# Mutating a nanobody against plant ribosomal protein S17-3

The surface that this nanobody covered on 40S ribosomal protein S17-3, from land plants, comprised two helical stretches and the loops following them. It offered charged and polar groups alongside aromatic and aliphatic side chains. All structures and changes in binding described here came from computation, not measurement.

Target sequence: MGRVRTKTVKKSSRQVIERYYSRMTLDFHTNKKVLEEVAIIPSKRLRNKIAGFSTHLMKRIQKGPVRGISLKLQEED

Starting nanobody: QVQLQESGGGLVQAGGSLRLSCAASGNTEGTTFMGWYRQAPGKEREFVAAITSYRATKYADSVKGRFTISRDNAKNTVYLQMNSLKPEDTAVYYCASIWAGYWGQGTQVTVSS

A model of the two together, with the target as the first chain:
């Protein structure tokens, strides 16, 4: 997948985590079911990508803050 | 850039309580997902608790039932209420802006037995 398309997946994953963090886990299949229940994403392909990336982010959050999610906060002058 | 200022650390007896505060300033868009991490001497930094702008929360298993994270969006401040403190809770506690990837300077919590 191209890097341009990953911005949509990253933004949606952030929004899912921000709203539903209490229900998110480190397990992909559980996170996929959470996404299915909340009906946020109409495309199954996009939903699976968001579930996958959200699971990745949950694992990273356990280790520390997640860099690179907000483009405004990583400006290089 | 977001600036994070922790306060409320100190020395406390086992079984006691402390409340940590983290005031955020600067780019407040980076405060939508905030958390606390801690690092004891000689150990790796570990996750403690986090809260989102929708007040969805999670806690490390070691602190569930004893620690409570909360936030005051008007003051742009996140709190960690620590009850039933144990000597193993002794660490430097760091406030973090999780999405932006910034840390505060840390505040020392020491729990004596």
């Amino acid at each position: 997948m191209g890097r341009v398309r990953t911005k949509t997946v990253k933004k949606s994953s952030r929004q899912v985590i921000e709203r539903y963090y209490s229900r998110m886990t480190l397990d992909f299949h559980t996170n996929k079911k959470v996404l299915e229940e909340v009906a946020i994403i109409p495309s199954k392909r996009l939903r699976n990508k968001i579930a996958g990336f959200s699971t990745h982010l949950m694992k990273r959050i356990q280790k520390g803050p997640v860099r690179g999610i907000s483009l405004k906060l990583q400006e290089e002058d | 850039q977001v600036q994070l200022q922790e306060s409320g650390g100190g020395l406390v007896q086992a079984g006691g309580s402390l409340r940590l505060s983290c005031a955020a300033s600067g780019n407040t868009e980076g405060t939508t997902f905030m958390g606390w991490y801690r690092q004891a001497p000689g150990k790796e930094r570990e996750f403690v608790a986090a809260i989102t702008s929708y007040r969805a929360t999670k806690y490390a298993d070691s602190v569930k039932g004893r620690f409570t994270i909360s936030r005051d969006n008007a003051k742009n401040t996140v709190y960690l209420q620590m009850n039933s403190l144990k000597p193993e809770d002794t660490a430097v506690y760091y406030c973090a802006s999780i999405w932006a990837g910034y840390w505060g300077q840390g505040t020392q919590v020491t729990v004596s037995s």

Residues were numbered sequentially along each chain, without an antibody numbering scheme. Each candidate was made from the template, the best design up to that point. Mutated residues always belonged to the binder, and their contact partners to the target.

## 1. Gly30Ser and Lys58Tyr

Gly30 in CDR1 had no stable contact. Lys58 in CDR2 lay against Tyr21, Ser22 and Met58 and hydrogen-bonded to the backbone of Ser22 and Met24. Checked in silico, the pair looked like a severe downgrade. No reliable binding mode emerged, although a rigid ring might have fitted poorly where flexible lysine had reached the backbone.

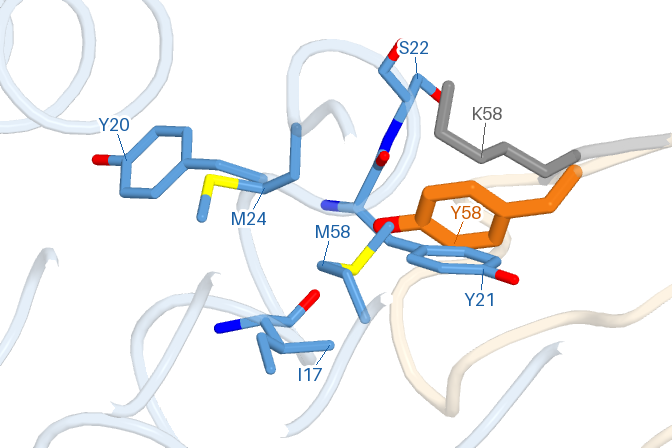
Lys58Tyr overlaid on the template pose near Tyr21, Ser22 and Met24, with the old side chain gray, the new one orange and target residues blue. Throughout, dashed lines are the polar contacts of just the one model drawn; the discussion ignores those that don't recur across predictions.

## 2. Phe33Leu, Ala50Ile and Tyr54Asn

Phe33 in CDR1 contacted Ile17, Tyr21 and Ile61. In CDR2, Ala50 touched Tyr21, while Tyr54 covered Glu18 and Arg19 and hydrogen-bonded to the latter. Prediction placed this candidate far below the template. Leu33 and Asn54 only grazed the target. Ile50 still met Tyr21, but binder Thr52 lost its hydrogen bond to Glu18, suggesting that added bulk and two missing rings had together unsettled the fit.

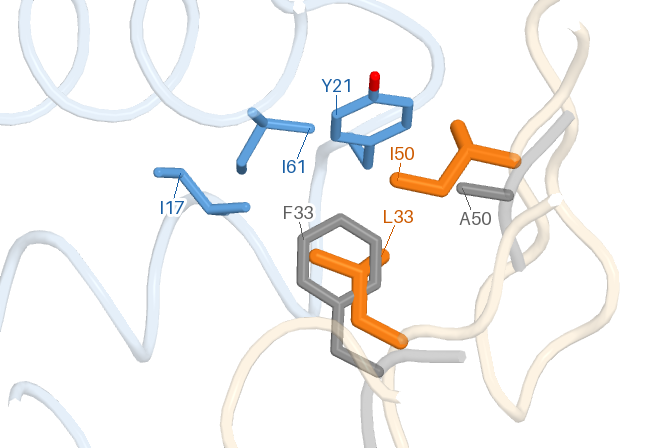
Phe33Leu and Ala50Ile beside Ile17, Tyr21 and Ile61.

## 3. Thr32Pro, Ala56Ser and Lys58Asn

Thr32 in CDR1 hydrogen-bonded to Glu18, Ala56 in CDR2 rested on Tyr21, and Lys58 reached the backbone of Ser22 and Met24. The variant gained predicted affinity and became the template. Pro32 scarcely met Glu18, but Ser56 hydrogen-bonded to the backbone of Tyr21 and Ser22 and to the Ser22 side chain. Asn58 bonded to the backbone of Tyr21 and Met24. These short polar residues plausibly suited the exposed backbone at the helix end, though neither was tested alone.

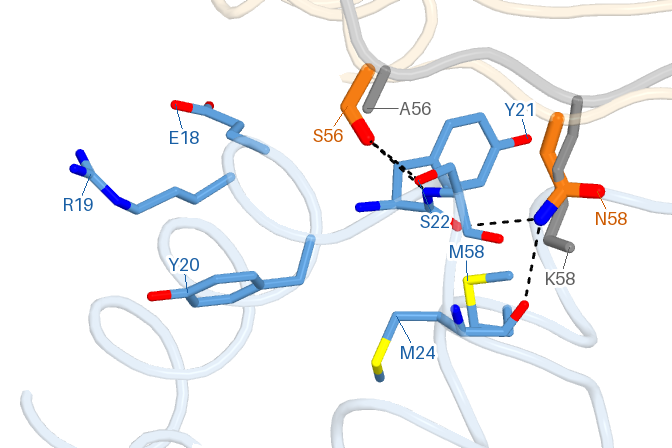
Lys58Asn and Ala56Ser near Tyr21, Ser22 and Met24.

## 4. Ser56Glu and Asn58Met

Ser56 and Asn58 held the new hydrogen bonds to Tyr21, Ser22 and Met24. Compared with the template, their replacement produced much looser predicted binding. The complex could not be modelled reliably. Neither new side chain would normally donate a hydrogen bond, a possible handicap near backbone carbonyls.

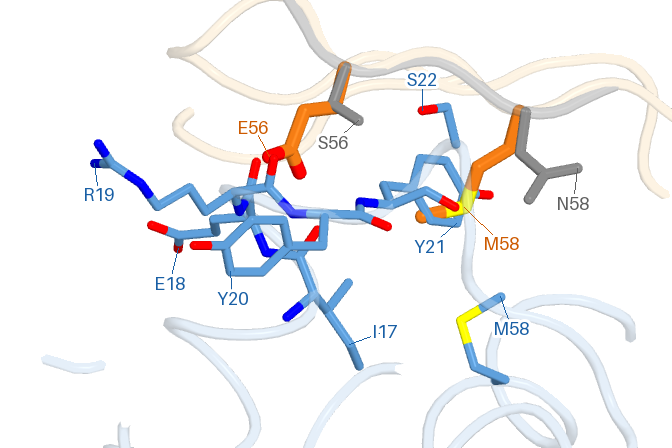
Ser56Glu and Asn58Met overlaid on the template pose near Tyr21 and Ser22.

## 5. Ser56Thr, Thr57Val and Asn58Asp

Between the same two CDR2 residues, Thr57 formed a backbone-to-backbone hydrogen bond with Ser22. In silico, changing all three appeared to be a major step down. The pose was uncertain. Threonine's extra methyl might have crowded the site, and aspartate lacked asparagine's donor group.

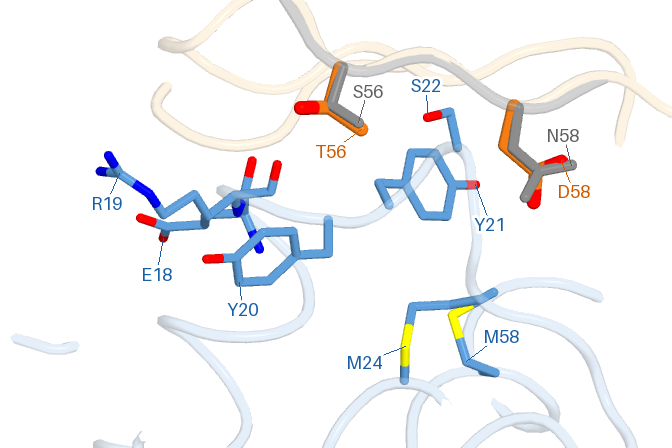
Ser56Thr and Asn58Asp overlaid on the template pose near Tyr21, Ser22 and Met24.

## 6. Phe33Leu and Trp99Phe

Phe33 sat on Ile17, Tyr21 and Ile61. Trp99 in CDR3 spanned Arg14, Ile17, Leu57, Ile61 and Val66 and hydrogen-bonded to Glu18. The candidate was predicted to fall far beneath the template. Leu33 lost Ile17, while Phe99 kept only Arg14 and added a backbone hydrogen bond to Ser70. The smaller ring, lacking an indole NH, probably could not both fill the hydrophobic patch and engage Glu18.

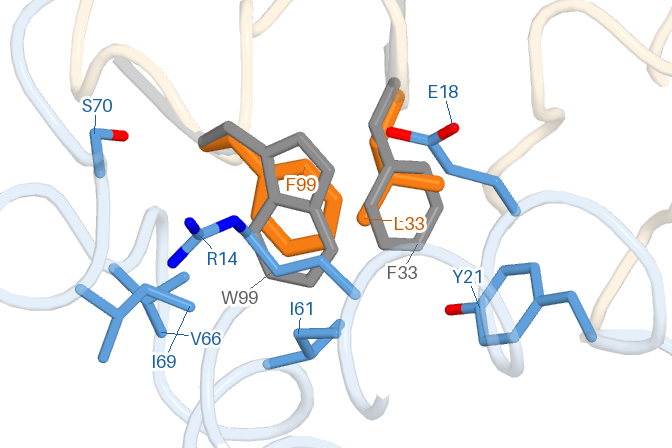
Trp99Phe and Phe33Leu near Arg14, Glu18, Tyr21 and Ile61.

## 7. Phe33Tyr, Ser97Pro and Trp99Met

Phe33 and Trp99 shared Ile17 and Ile61, whereas Ser97 in CDR3 only brushed Pro65. This variant lost much of its predicted affinity. With no dependable pose, the missing indole, an added hydroxyl and a constrained CDR3 all remained possible causes.

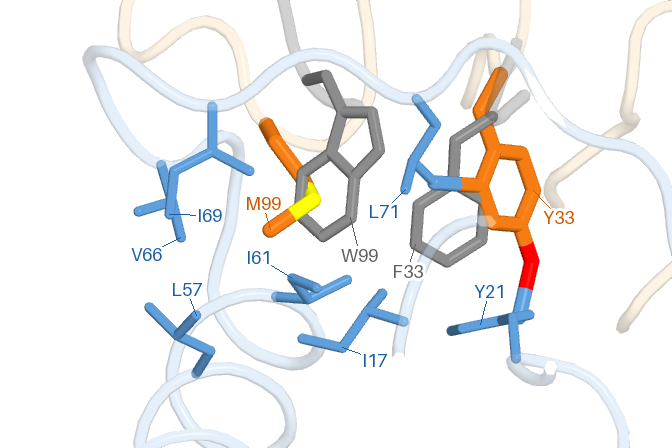
Trp99Met and Phe33Tyr near Ile17, Tyr21, Leu57 and Ile61.

## 8. Pro32His, Thr57Val and Ala96Ile

Pro32 lightly touched Glu18, Thr57 bonded to the Ser22 backbone, and Ala96 in CDR3 lay against Pro65. Relative to the template, the mutations gave far weaker computed binding. No clear placement was found to explain this, although isoleucine might have been too large beside Pro65.

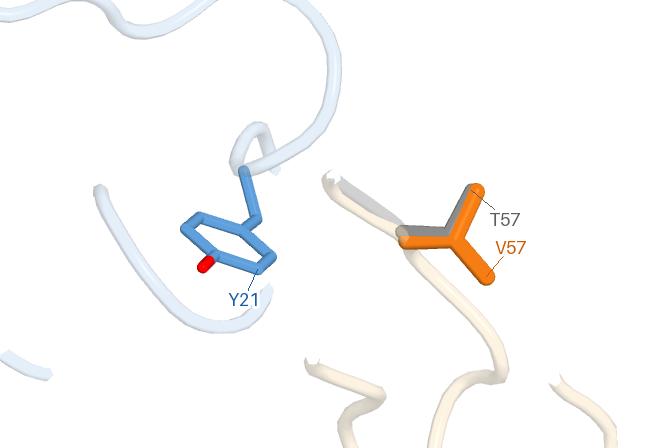
Thr57Val overlaid on the template pose beside Tyr21.

## 9. Thr52Arg and Ser56Thr

Thr52 in CDR2 fitted against Glu18 and Tyr21 and hydrogen-bonded to the Glu18 backbone, while Ser56 bonded to Tyr21 and Ser22. The in silico check pointed to a steep downgrade. The binding mode was unresolved, but both replacements added bulk where small hydroxyl residues had closely approached the helix.

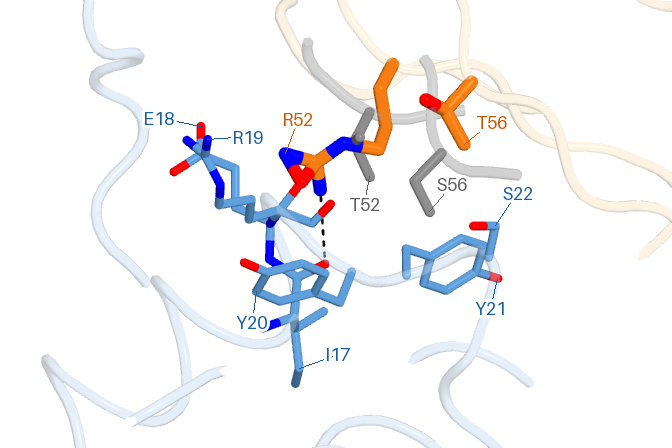
Thr52Arg and Ser56Thr near Glu18, Tyr21 and Ser22.

## 10. Phe33Tyr and Ser53Tyr

Phe33 occupied the patch of Ile17, Tyr21 and Ile61, and Ser53 in CDR2 skimmed Glu18. Modelling put the pair far behind the template. No trustworthy pose resulted. A buried hydroxyl at 33 or crowding at 53 could have been responsible.

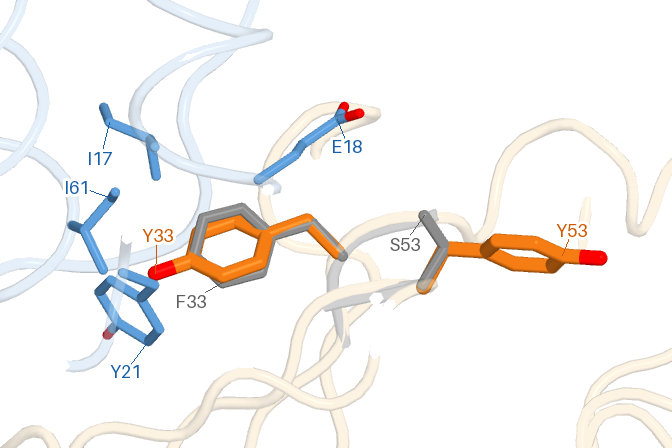
Phe33Tyr and Ser53Tyr overlaid on the template pose near Ile17, Glu18, Tyr21 and Ile61.

## 11. Ser56Ala and Asn58Lys

These reversions replaced the two residues bonding to Tyr21, Ser22 and Met24, leaving Pro32 as the only difference from the start. Predicted affinity dropped sharply. Although no pose was reliable, the comparison suggested that the third candidate had owed its gain to the CDR2 pair rather than to proline alone.

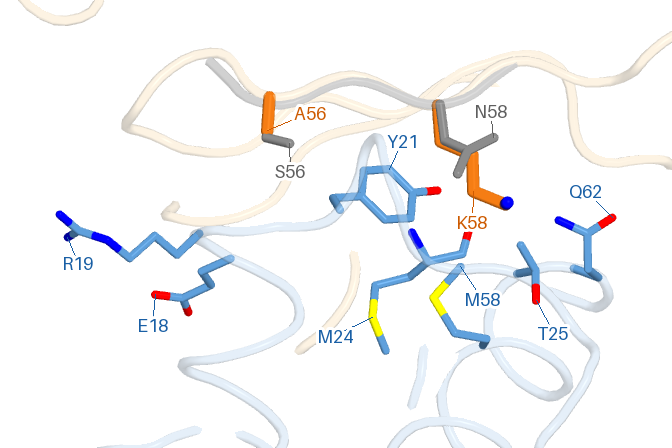
Ser56Ala and Asn58Lys overlaid on the template pose near Tyr21, Met24 and Met58.

## 12. Pro32Arg and Thr57Ala

Pro32 made marginal contact with Glu18, and Thr57 paired with the Ser22 backbone. Against the template, these mutations produced tighter predicted binding, and both were carried forward. Arg32 formed a salt bridge with Glu18, whereas Ala57 only grazed Tyr21 and Ser22, without the backbone bond. Charge pairing was the likelier source of the gain, though it was not isolated.

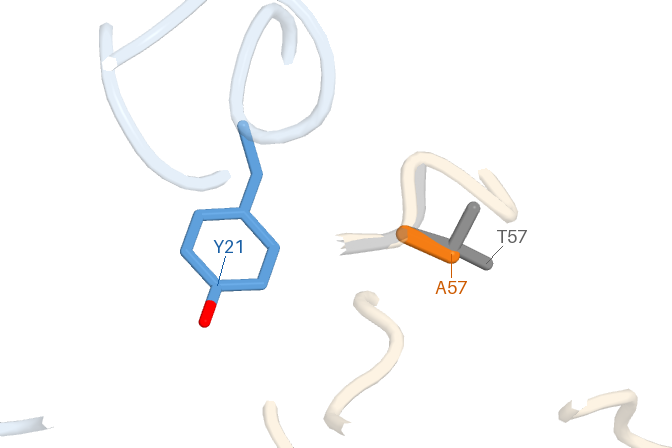
Thr57Ala beside Tyr21.

## 13. Phe33Leu and Ala100Ser

Phe33 still contacted Ile17, Tyr21 and Ile61, while Ala100 in CDR3 had no lasting partner. Checked in silico, the pair looked roughly neutral, and the template was retained. Leu33 kept Tyr21 and Ile61, and Ser100 brushed Arg67. Leucine thus seemed tolerable here, so its presence in earlier losses need not have caused them.

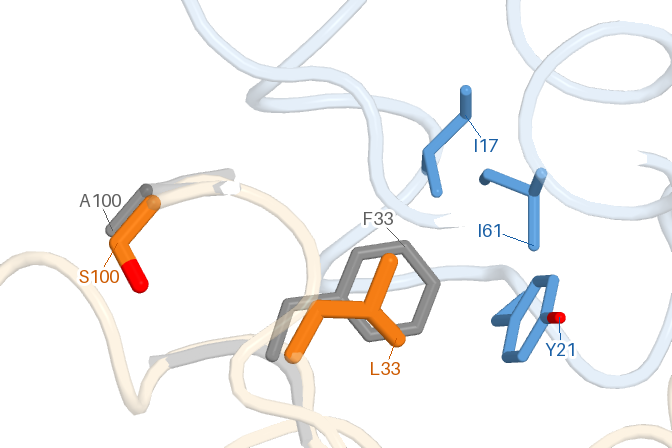
Phe33Leu beside Ile17, Tyr21 and Ile61.

## 14. Ala50Gly and Tyr54His

Ala50 touched Tyr21, and Tyr54 lay over Glu18 and Arg19, hydrogen-bonding to the arginine. Prediction placed the candidate about level with the template, which was kept. Gly50 made little contact, while His54 preserved the packing without the hydrogen bond. A ring over these long side chains perhaps mattered more than the tyrosine hydroxyl.

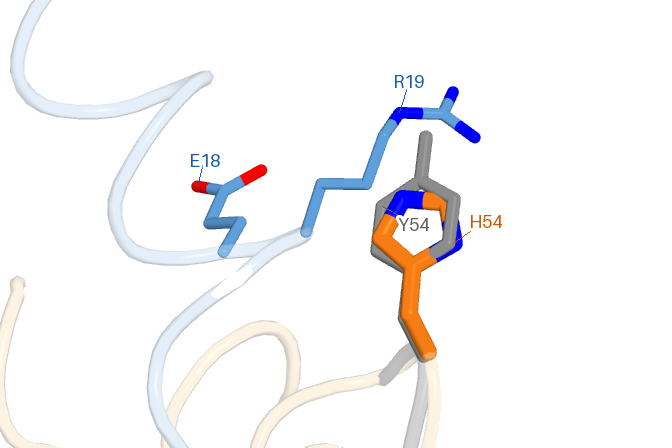
Tyr54His beside Glu18 and Arg19.

## 15. Ala96Leu, Trp99Phe and Tyr102Phe

In CDR3, Ala96 and Tyr102 lightly touched Pro65, while Trp99 bridged both helices and bonded to Glu18. The variant suffered a large loss of predicted affinity. It could not be placed with confidence. Every replacement of Trp99 had now accompanied a heavy loss, though always alongside other mutations.

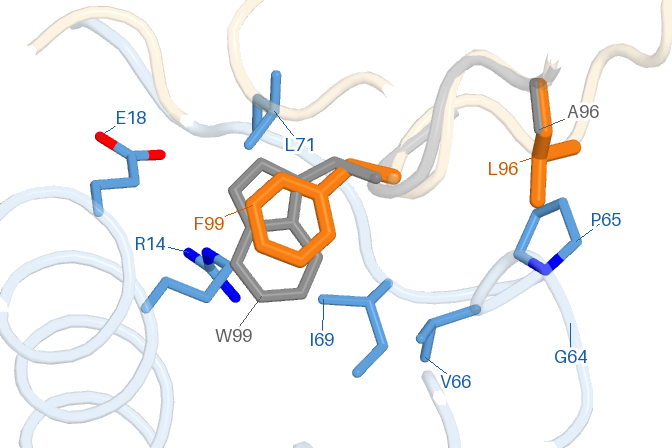
Trp99Phe and Ala96Leu overlaid on the template pose near Arg14, Glu18, Pro65 and Val66.

## 16. Arg32Phe and Thr52Pro

Both original residues engaged Glu18, Arg32 through its salt bridge and Thr52 through the target backbone. Their replacement gave much looser modelled binding than the template. The pose remained undetermined, but neither new side chain could have supplied those polar interactions.

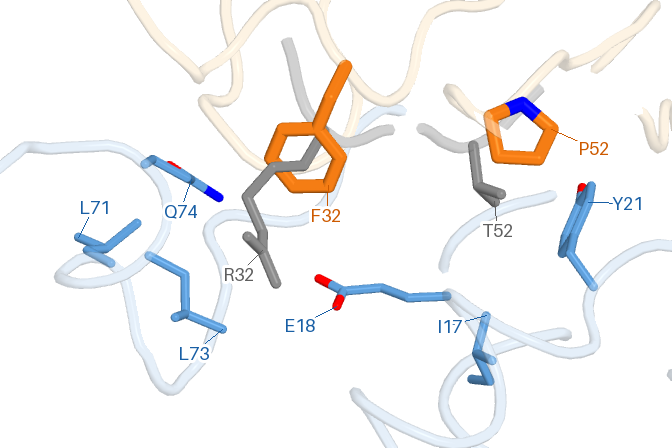
Thr52Pro and Arg32Phe near Ile17, Glu18 and Tyr21.

## 17. Ala57Thr and Asn58Lys

Ala57 skimmed Tyr21 and Ser22, and Asn58 bonded to the backbone of Tyr21 and Met24. In silico, these reversions made little difference, and the template stood. Thr57 remained peripheral, while Lys58 kept the Met24 bond and lay along Tyr21, Ser22, Met24 and Met58. Its tolerance here suggested that Arg32 and Ser56 were the more important acquisitions.

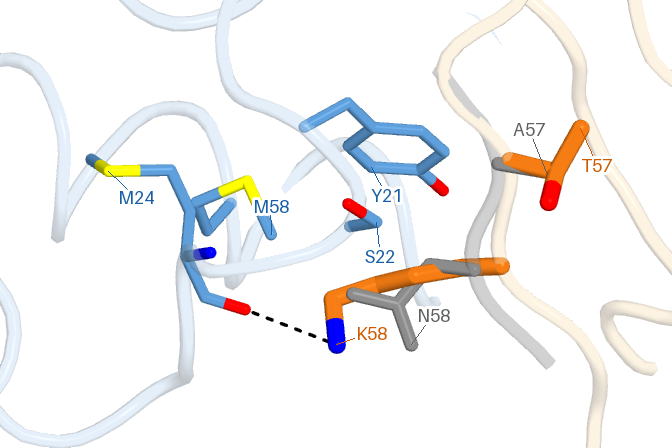
Asn58Lys and Ala57Thr near Tyr21, Ser22, Met24 and Met58.

## 18. Phe33Gly, Thr52Ile and Ser97Val

Phe33 covered Ile17, Tyr21 and Ile61, Thr52 bonded to the Glu18 backbone, and Ser97 grazed Pro65. Computation placed the candidate far below the template. No credible pose was obtained, but glycine would presumably have left a cavity, and isoleucine lacked threonine's hydroxyl.

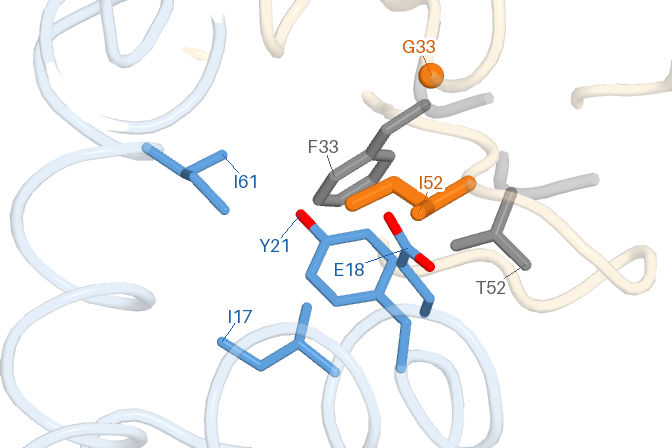
Thr52Ile and Phe33Gly near Ile17, Glu18, Tyr21 and Ile61.

## The resulting design and the target's preferences

The twelfth candidate was the best overall, differing from the start by Thr32Arg, Ala56Ser, Thr57Ala and Lys58Asn. Its predicted binding was far stronger than the start's, and its interface was modelled with confidence.

Final nanobody: QVQLQESGGGLVQAGGSLRLSCAASGNTEGTRFMGWYRQAPGKEREFVAAITSYRSANYADSVKGRFTISRDNAKNTVYLQMNSLKPEDTAVYYCASIWAGYWGQGTQVTVSS

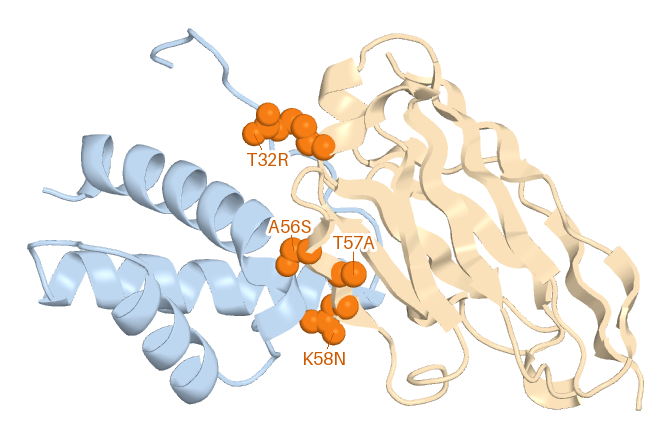
The whole final complex, with the target pale blue, the binder pale orange and side chains differing from the start as orange spheres.

The predictions favored a hydrophobic core on target Ile17, Tyr21, Leu57, Ile61 and Val66, supplied by binder Trp99 and Ile98 with phenylalanine, or possibly leucine, at 33. Binder framework residues Tyr37, Phe47 and Trp103, never varied, covered target Ile61 to Pro65. Around target Glu18 and Arg19, the favored binder residues were a positive arginine at 32, a small hydroxyl-bearing threonine at 52 and a ring at 54. The helix end, from target Tyr21 to Met24, suited hydrogen-bond donors: serine at binder position 56 and asparagine or lysine at 58, with alanine or threonine between them.

Because mutations came in groups, individual liabilities remained inferences. The predictions nonetheless argued against replacing binder Trp99 or Thr52, placing tyrosine or glycine at 33, enlarging residues 50, 56 or 96, and removing the donors that faced the target's exposed backbone.